# Sequence Changes at the Interface Between a Nanobody and a Bacterial Surface Antigen Domain

The binder covers a mostly greasy surface formed by helices, a strand and nearby loops, with a few polar and charged residues among the hydrophobic ones. The target is a surface antigen domain-containing protein from Pseudomonadota, and the binder is a nanobody. Residues are numbered sequentially along each chain shown, not by an antibody scheme.

Target sequence: MRAVEFATIAAIVMVSIAPSAYSQALGFMDYSPIAYYTTEDNRIADEAGLDALDNYADMTVRKWSNPATGASGTITPLETYSNEAGHTCRKARAIDRTTSPPLQGQFTFHLCKDPEKGWQFVKKK

Starting nanobody: QVQLVESGGGLVQAEGSLRLSCLVSGDISGTFIMGWYRQAPGKQREFVARIAFDGEINYADSVRGRFTISKDNSKKTLYLQMGSLQPEDTAVYYCRLQTFGSYWGQGTQVTVSS

A model of the two together, with the target as the first chain:
């Protein structure tokens, strides 16, 4: 239902009350270290992320780096649980770093492993 | 090996419409956001529209009300329906897939004549 979404956007457009969340979200996407990753950085980061979700215990850090570009990061599973369908879900934290430009970001998220689609981002329960 | 291929660009008259498509191939596990960006000659690439994993949709102010983003999960395709096109919309349009990294398509040219 997208009428609520327009109402939410209208509340956000009440710019005189607070800085626009829409503008801040756009800034995050543009200023995130991930925006500057090369094709190889992406491959390494994705491999590390999926490896962490499949194979790392909660609170165990999975590190990755690309010496050719200076990009690096970590993925740390934080909590493991099951959803209503019985699928394994994990709360995890990613840290991403670049050197050109020198940026760092942190993001916490949830994923559940779908039998057909693999790990999928979800809202926390 | 995620790959993104845009199509549907072309030359269109002002006030016209175009529908862009972005076909996603490869393993898309861990997809957080899908979206469209554009780059006009001599300008920085700018955000146009996105759909987050939870279905939340956002648009740049310059296209709100004229463009509609949508996706078809069964076809692994992201769409951008562009209406009321103006010469200022002329740009190369890129689709983007955000995972633990960030993937970009090759781009498709949209040219809006006055």
């Amino acid at each position: 239902m997208r009428a609520v979404e327009f109402a939410t956007i209208a509340a956000i457009v009440m710019v005189s009350i607070a800085p626009s969340a829409y503008s801040q979200a756009l800034g995050f996407m543009d200023y995130s270290p991930i925006a500057y990753y090369t094709t190889e950085d992406n491959r390494i980061a994705d491999e590390a992320g999926l490896d962490a979700l499949d194979n790392y215990a909660d609170m165990t850090v999975r590190k990755w780096s690309n010496p050719a570009t200076g990009a690096s990061g970590t993925i740390t599973p934080l909590e493991t649980y099951s959803n209503e369908a019985g699928h394994t879900c994990r709360k995890a934290r990613a840290i991403d770093r670049t050197t050109s430009p020198p940026l760092q970001g942190q993001f916490t998220f949830h994923l559940c492993k779908d039998p057909e689609k693999g790990w999928q981002f979800v809202k926390k329960k | 090996q995620v790959q993104l291929v845009e199509s549907g660009g072309g030359l269109v008259q002002a006030e016209g419409s175009l529908r862009l498509s972005c076909l996603v191939s490869g393993d898309i596990s861990g997809t957080f956001i899908m979206g469209w960006y554009r780059q006009a000659p001599g300008k920085q690439r700018e955000f146009v529209a996105r759909i987050a994993f939870d279905g939340e949709i956002n648009y740049a102010d310059s296209v709100r009300g004229r463009f509609t983003i949508s996706k078809d999960n069964s076809k692994k395709t992201l769409y951008l329906q562009m209406g009321s096109l103006q010469p200022e919309d002329t740009a190369v349009y890129y689709c983007r897939l955000q995972t633990f990294g960030s993937y970009w398509g090759q781009g498709t040219q949209v040219t809006v004549s006055s």

In the starting complex, CDR3 of the binder met the target helices: F100 lay against A45, D46, G49 and L53, while T99 and Y103 hydrogen-bonded to D46. In CDR1, F32 touched F107 and F121. In CDR2, F53 covered F121, V122 and K123, and D54 formed a salt bridge with K123. Every structure and every outcome below was computed by a model; none was measured in an experiment.

## 1. G30V/Q98E

This mutant combined G30V in CDR1 with Q98E in CDR3 of the binder. Predicted affinity increased, and the mutant became the parent. G30 had made only slight contact with the target's W119, Q120 and F121, whereas V30 rested against L111 and F121. E98 settled against I34. Valine's larger nonpolar side chain probably suited the greasy strand, but the two substitutions were not separated.

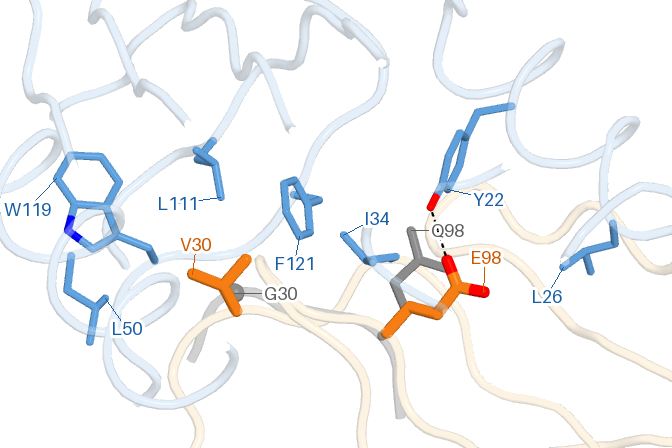
Close-up of G30V and Q98E, with old side chains gray, new ones orange and target residues, including I34, L111 and F121, blue. Here and below, any dashes link polar atoms that lie close in one sampled model; the text goes by what most predictions agree on, which may be fewer bonds.

## 2. T99P/Y103R

Two CDR3 substitutions, T99P and Y103R, were made together. The mutant was predicted to destabilize the complex severely, so the parent was kept. In the parent, T99 and Y103 both hydrogen-bonded to target D46, and Y103 also lay against N42. The mutant's placement was too uncertain to show new contacts. Proline has no hydroxyl group, so loss of the T99 hydrogen bond may have contributed.

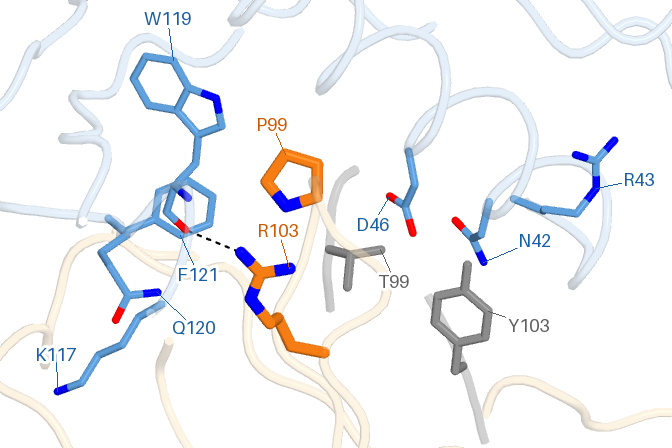
Close-up of T99P and Y103R near target residues N42, R43 and D46.

## 3. S29M/R96Y

S29M in CDR1 was paired with R96Y in CDR3. The pair was predicted to be harmless, with binding about the same, and the parent was retained. S29 had rested on target L50; M29 made only light contact with L50 and W119. Y96 stayed against M29 of the target, as R96 had. Binder F100 lost its contact with L53, at no clear predicted cost.

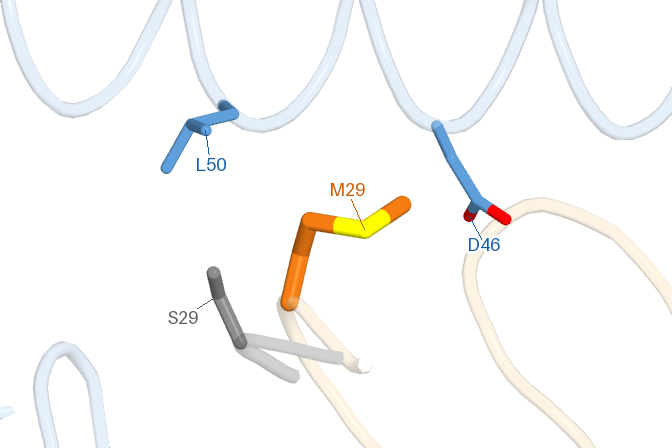
Close-up of S29M near target residues D46 and L50.

## 4. F32P/F100T

This mutant replaced two binder phenylalanines, with F32P in CDR1 and F100T in CDR3. The modelled interaction became far weaker, leaving the parent in place. F32 had covered target F107, F109 and F121, while F100 had reached A45, D46, G49, L53 and I75. No reliable arrangement emerged for the mutant. Both replacements are smaller and lack an aromatic ring, so lost hydrophobic cover is a likely reason.

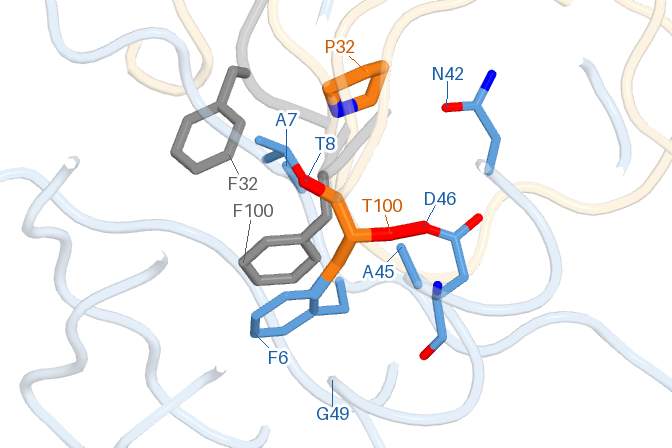
Close-up of F32P and F100T, with target residues including N42, A45, D46 and G49.

## 5. G101P/Y103L

G101P and Y103L changed neighboring parts of CDR3. Together they were predicted to be very harmful, and the parent did not change. G101 had only brushed target I34, Y37, N42 and D46, but Y103 had packed against N42 and hydrogen-bonded to D46. The new contacts could not be modelled with confidence. Leucine cannot replace tyrosine's hydroxyl, which may explain part of the loss.

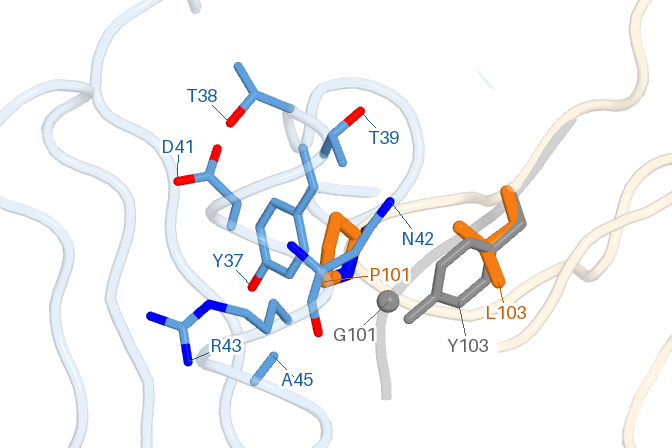
Close-up of G101P and Y103L, the mutant laid onto the earlier design's pose, near target residues Y37, N42 and A45.

## 6. V30R/F32L/M34I

Three CDR1 substitutions, V30R, F32L and M34I, were combined. Predicted affinity decreased, and the parent stayed. V30 had rested on target L111 and F121; R30 moved to L50 and W119. L32 kept F121 but exchanged F107 and F109 for M29. Residue 34 had no steady contact before or after. Elsewhere, E98 lost I34 and F100 lost A45. Arginine's charge may have suited this greasy area poorly, although the trial did not isolate it.

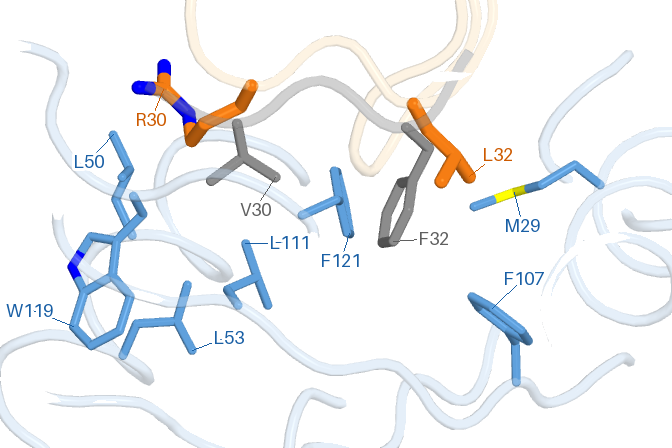
Close-up of V30R and F32L near target residues including M29, L50, W119 and F121.

## 7. I33S/S102A

I33S in CDR1 was joined by S102A in CDR3. The mutant was predicted to stabilize the complex and was carried forward as the parent. Residue 33 made only marginal contact either way, with target L26 before and F28 after. A102 lost the side-chain hydrogen bond to the backbone of I34, but kept its packing there and its own backbone hydrogen bond to N42. These contacts do not account for the gain.

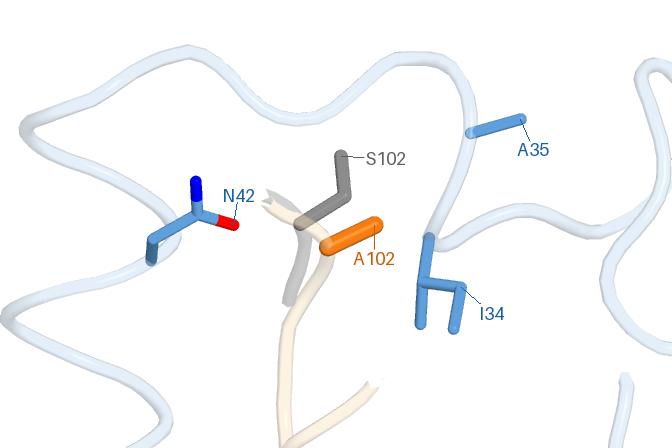
Close-up of S102A near target residues I34, A35 and N42.

## 8. S29T/F32L/R96F

The substitutions were S29T and F32L in CDR1 and R96F in CDR3. In combination they were predicted to boost binding, and this mutant became the parent. T29 kept S29's packing on target L50 but lost its contacts with D46, including a hydrogen bond. L32 retained F121 and gave up F109. R96 had made slight contact, and F96 made none that was steady. Binder W104 gained M29, while F100 lost I75. The contacts leave the source of the improvement unclear.

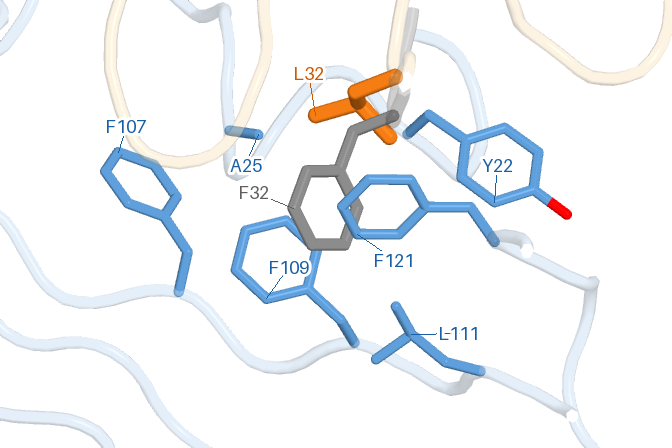
Close-up of F32L near target residues including F107, F109, L111 and F121.

## 9. S33L/F53L

Leucine was introduced twice, as S33L in CDR1 and F53L in CDR2. Predicted binding was greatly diminished, and the parent remained. L33 gained packing on target F28, and F100 regained I75. F53, however, had covered F121, V122 and K123, whereas L53 only grazed Q120 and F121. Leucine is smaller than phenylalanine and has no ring, so weaker cover at this edge is a plausible reason.

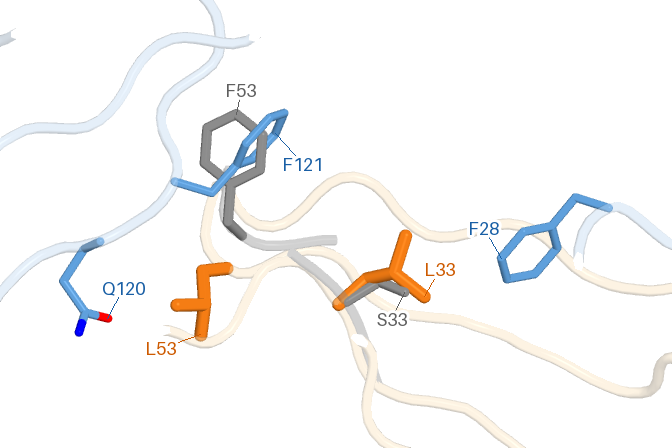
Close-up of S33L and F53L, the old binder laid onto the new pose, near target residues F28, Q120 and F121.

## 10. T99E/G101W

This CDR3 mutant carried T99E and G101W. It was predicted to be strongly destabilizing, so the parent was unchanged. T99 had hydrogen-bonded to target D46, and G101 had lightly touched I34, Y37, N42 and D46. The mutant's position was not dependable enough to compare contacts. Glutamate would bring negative charge toward the negative D46, a likely source of repulsion, though tryptophan's bulk could also have mattered.

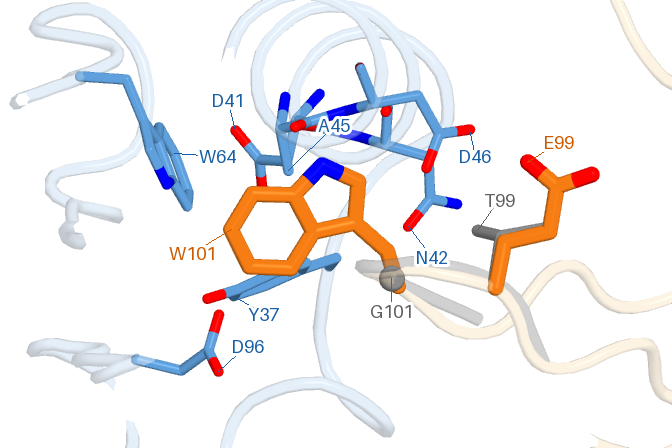
Close-up of T99E and G101W, the mutant laid onto the earlier design's pose, near target residues including Y37, N42 and D46.

## 11. N58E/T99N

N58E in CDR2 accompanied T99N in CDR3. The modelled interaction weakened sharply, and the parent was kept. N58 had no steady target contact, while E58 touched S23 lightly. N99 preserved the hydrogen bond to D46, so loss of that bond cannot explain the result. T29 lost its packing on L50, and F100 lost its backbone hydrogen bond to D46; the latter loss may have contributed.

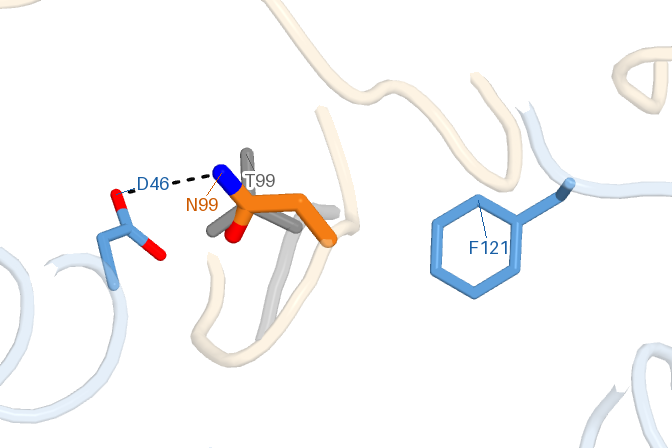
Close-up of T99N near target residues D46 and F121.

## 12. D54E/G101D

D54E in CDR2 and G101D in CDR3 were introduced together. A large drop in affinity was predicted, and the parent stayed. D54 had formed a salt bridge with target K123, and G101 had made faint contact around D46. No trustworthy pose was available for the mutant. Glutamate keeps the negative charge of D54, so a more likely problem is the new negative charge of D101 close to D46.

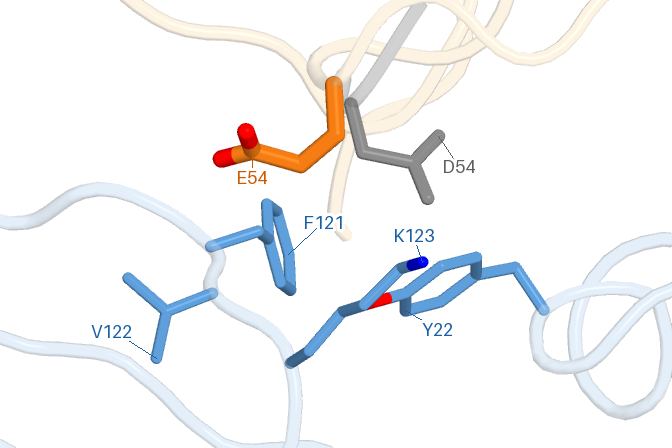
Close-up of D54E, the mutant laid onto the earlier design's pose, near target residues Y22, F121, V122 and K123.

## 13. E98I/F100I

Isoleucine replaced two CDR3 residues through E98I and F100I. The mutant was predicted to be highly harmful and did not displace the parent. E98 had packed on target I34; F100 had packed on A45, D46 and G49 and made a backbone hydrogen bond to D46. The model left the new interface unresolved. Isoleucine is nonpolar but smaller than phenylalanine, so it may have filled the helical surface less well.

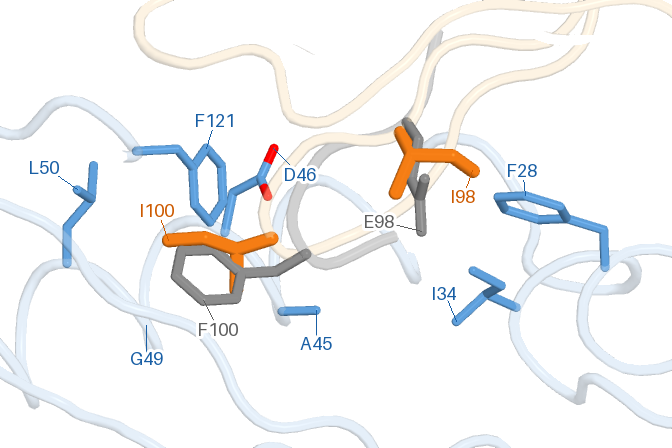
Close-up of E98I and F100I near target residues including I34, A45, D46 and G49.

## 14. L32M/R50D/F53M

L32M in CDR1 was combined with R50D and F53M in CDR2. The complex was predicted to be less stable, and the parent was retained. M32 kept target F121 and added F109. D50 exchanged packing on L26 for a hydrogen bond to S23. M53 only skimmed F121, losing the broader cover that F53 gave to F121, V122 and K123. That loss may have outweighed the gains, including F100's renewed contact with I75.

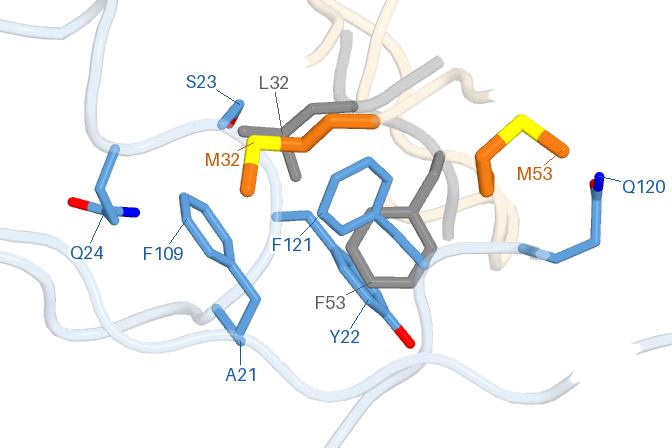
Close-up of L32M and F53M near target residues including Y22, F109, Q120 and F121.

## 15. V30T/G101F

The mutant paired V30T in CDR1 with G101F in CDR3. Binding was predicted to suffer badly, and the parent held its place. V30 had packed on target F121, while G101 had made slight contact with I34, Y37, N42 and D46. The mutant's contacts could not be assigned securely. Phenylalanine is far larger than glycine, so crowding near the helices is a reasonable inference.

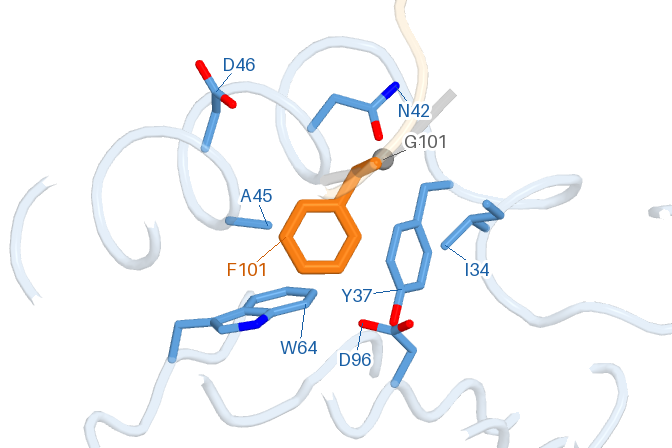
Close-up of G101F near target residues including I34, Y37, N42 and D46.

## 16. E98D/F100P

E98D and F100P were both placed in CDR3. The combination was predicted to be severely destabilizing, and the parent was not replaced. E98 had rested on target I34, and F100 had joined packing on A45, D46 and G49 to a backbone hydrogen bond with D46. The mutant yielded no settled interface. Proline lacks phenylalanine's aromatic ring, so reduced packing probably contributed.

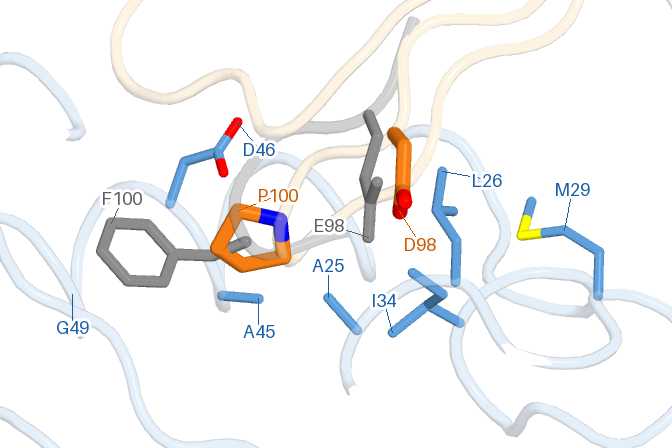
Close-up of E98D and F100P, the mutant laid onto the earlier design's pose, near target residues including I34, A45, D46 and G49.

## Resulting Design

The best design was the S29T/F32L/R96F mutant, which also carried G30V, Q98E, I33S and S102A. Its predicted affinity was far better than that of the starting nanobody.

Best nanobody: QVQLVESGGGLVQAEGSLRLSCLVSGDITVTLSMGWYRQAPGKQREFVARIAFDGEINYADSVRGRFTISKDNSKKTLYLQMGSLQPEDTAVYYCFLETFGAYWGQGTQVTVSS

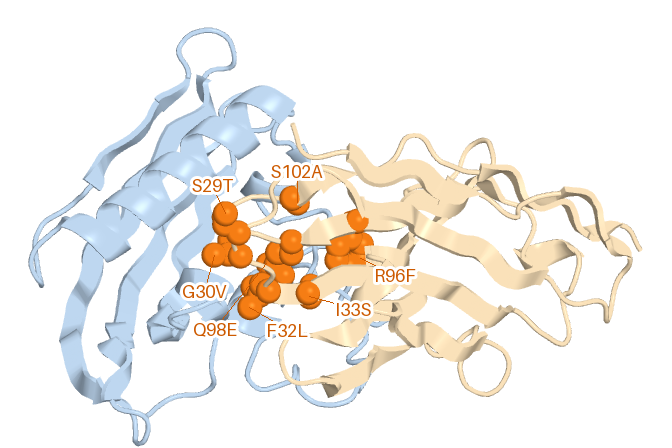
The whole final complex, with the target pale blue, the binder pale orange and side chains that differ from the start shown as orange spheres.

## What This Target Wants from a Binder

The predictions favor a CDR3 that keeps F100 against target A45, D46 and G49. Threonine, isoleucine and proline there all accompanied large losses, though always alongside another substitution. T99 and Y103 are best kept for their hydrogen bonds to D46, with the caution that T99N kept its bond and its mutant still fared badly. Glycine is favored at 101: proline, tryptophan, aspartate and phenylalanine all appeared in much weaker mutants, so bulk and added negative charge are best avoided.

At the other edge, an aromatic residue at 53 is favored over leucine or methionine for covering F121, V122 and K123. D54 offers a negative charge to K123, but its one replacement was not tested alone. At 30, small, nonpolar valine looks better suited to F121 than arginine or threonine. Leucine at 32 fits the best design but also occurred in a weaker mutant, so its own effect is unresolved.

Alanine at 102 and glutamate at 98 are compatible with packing on I34. Positions 29 and 96 appear more tolerant. Because every mutant combined substitutions, these preferences remain predictions about side chains in context, not proven individual effects.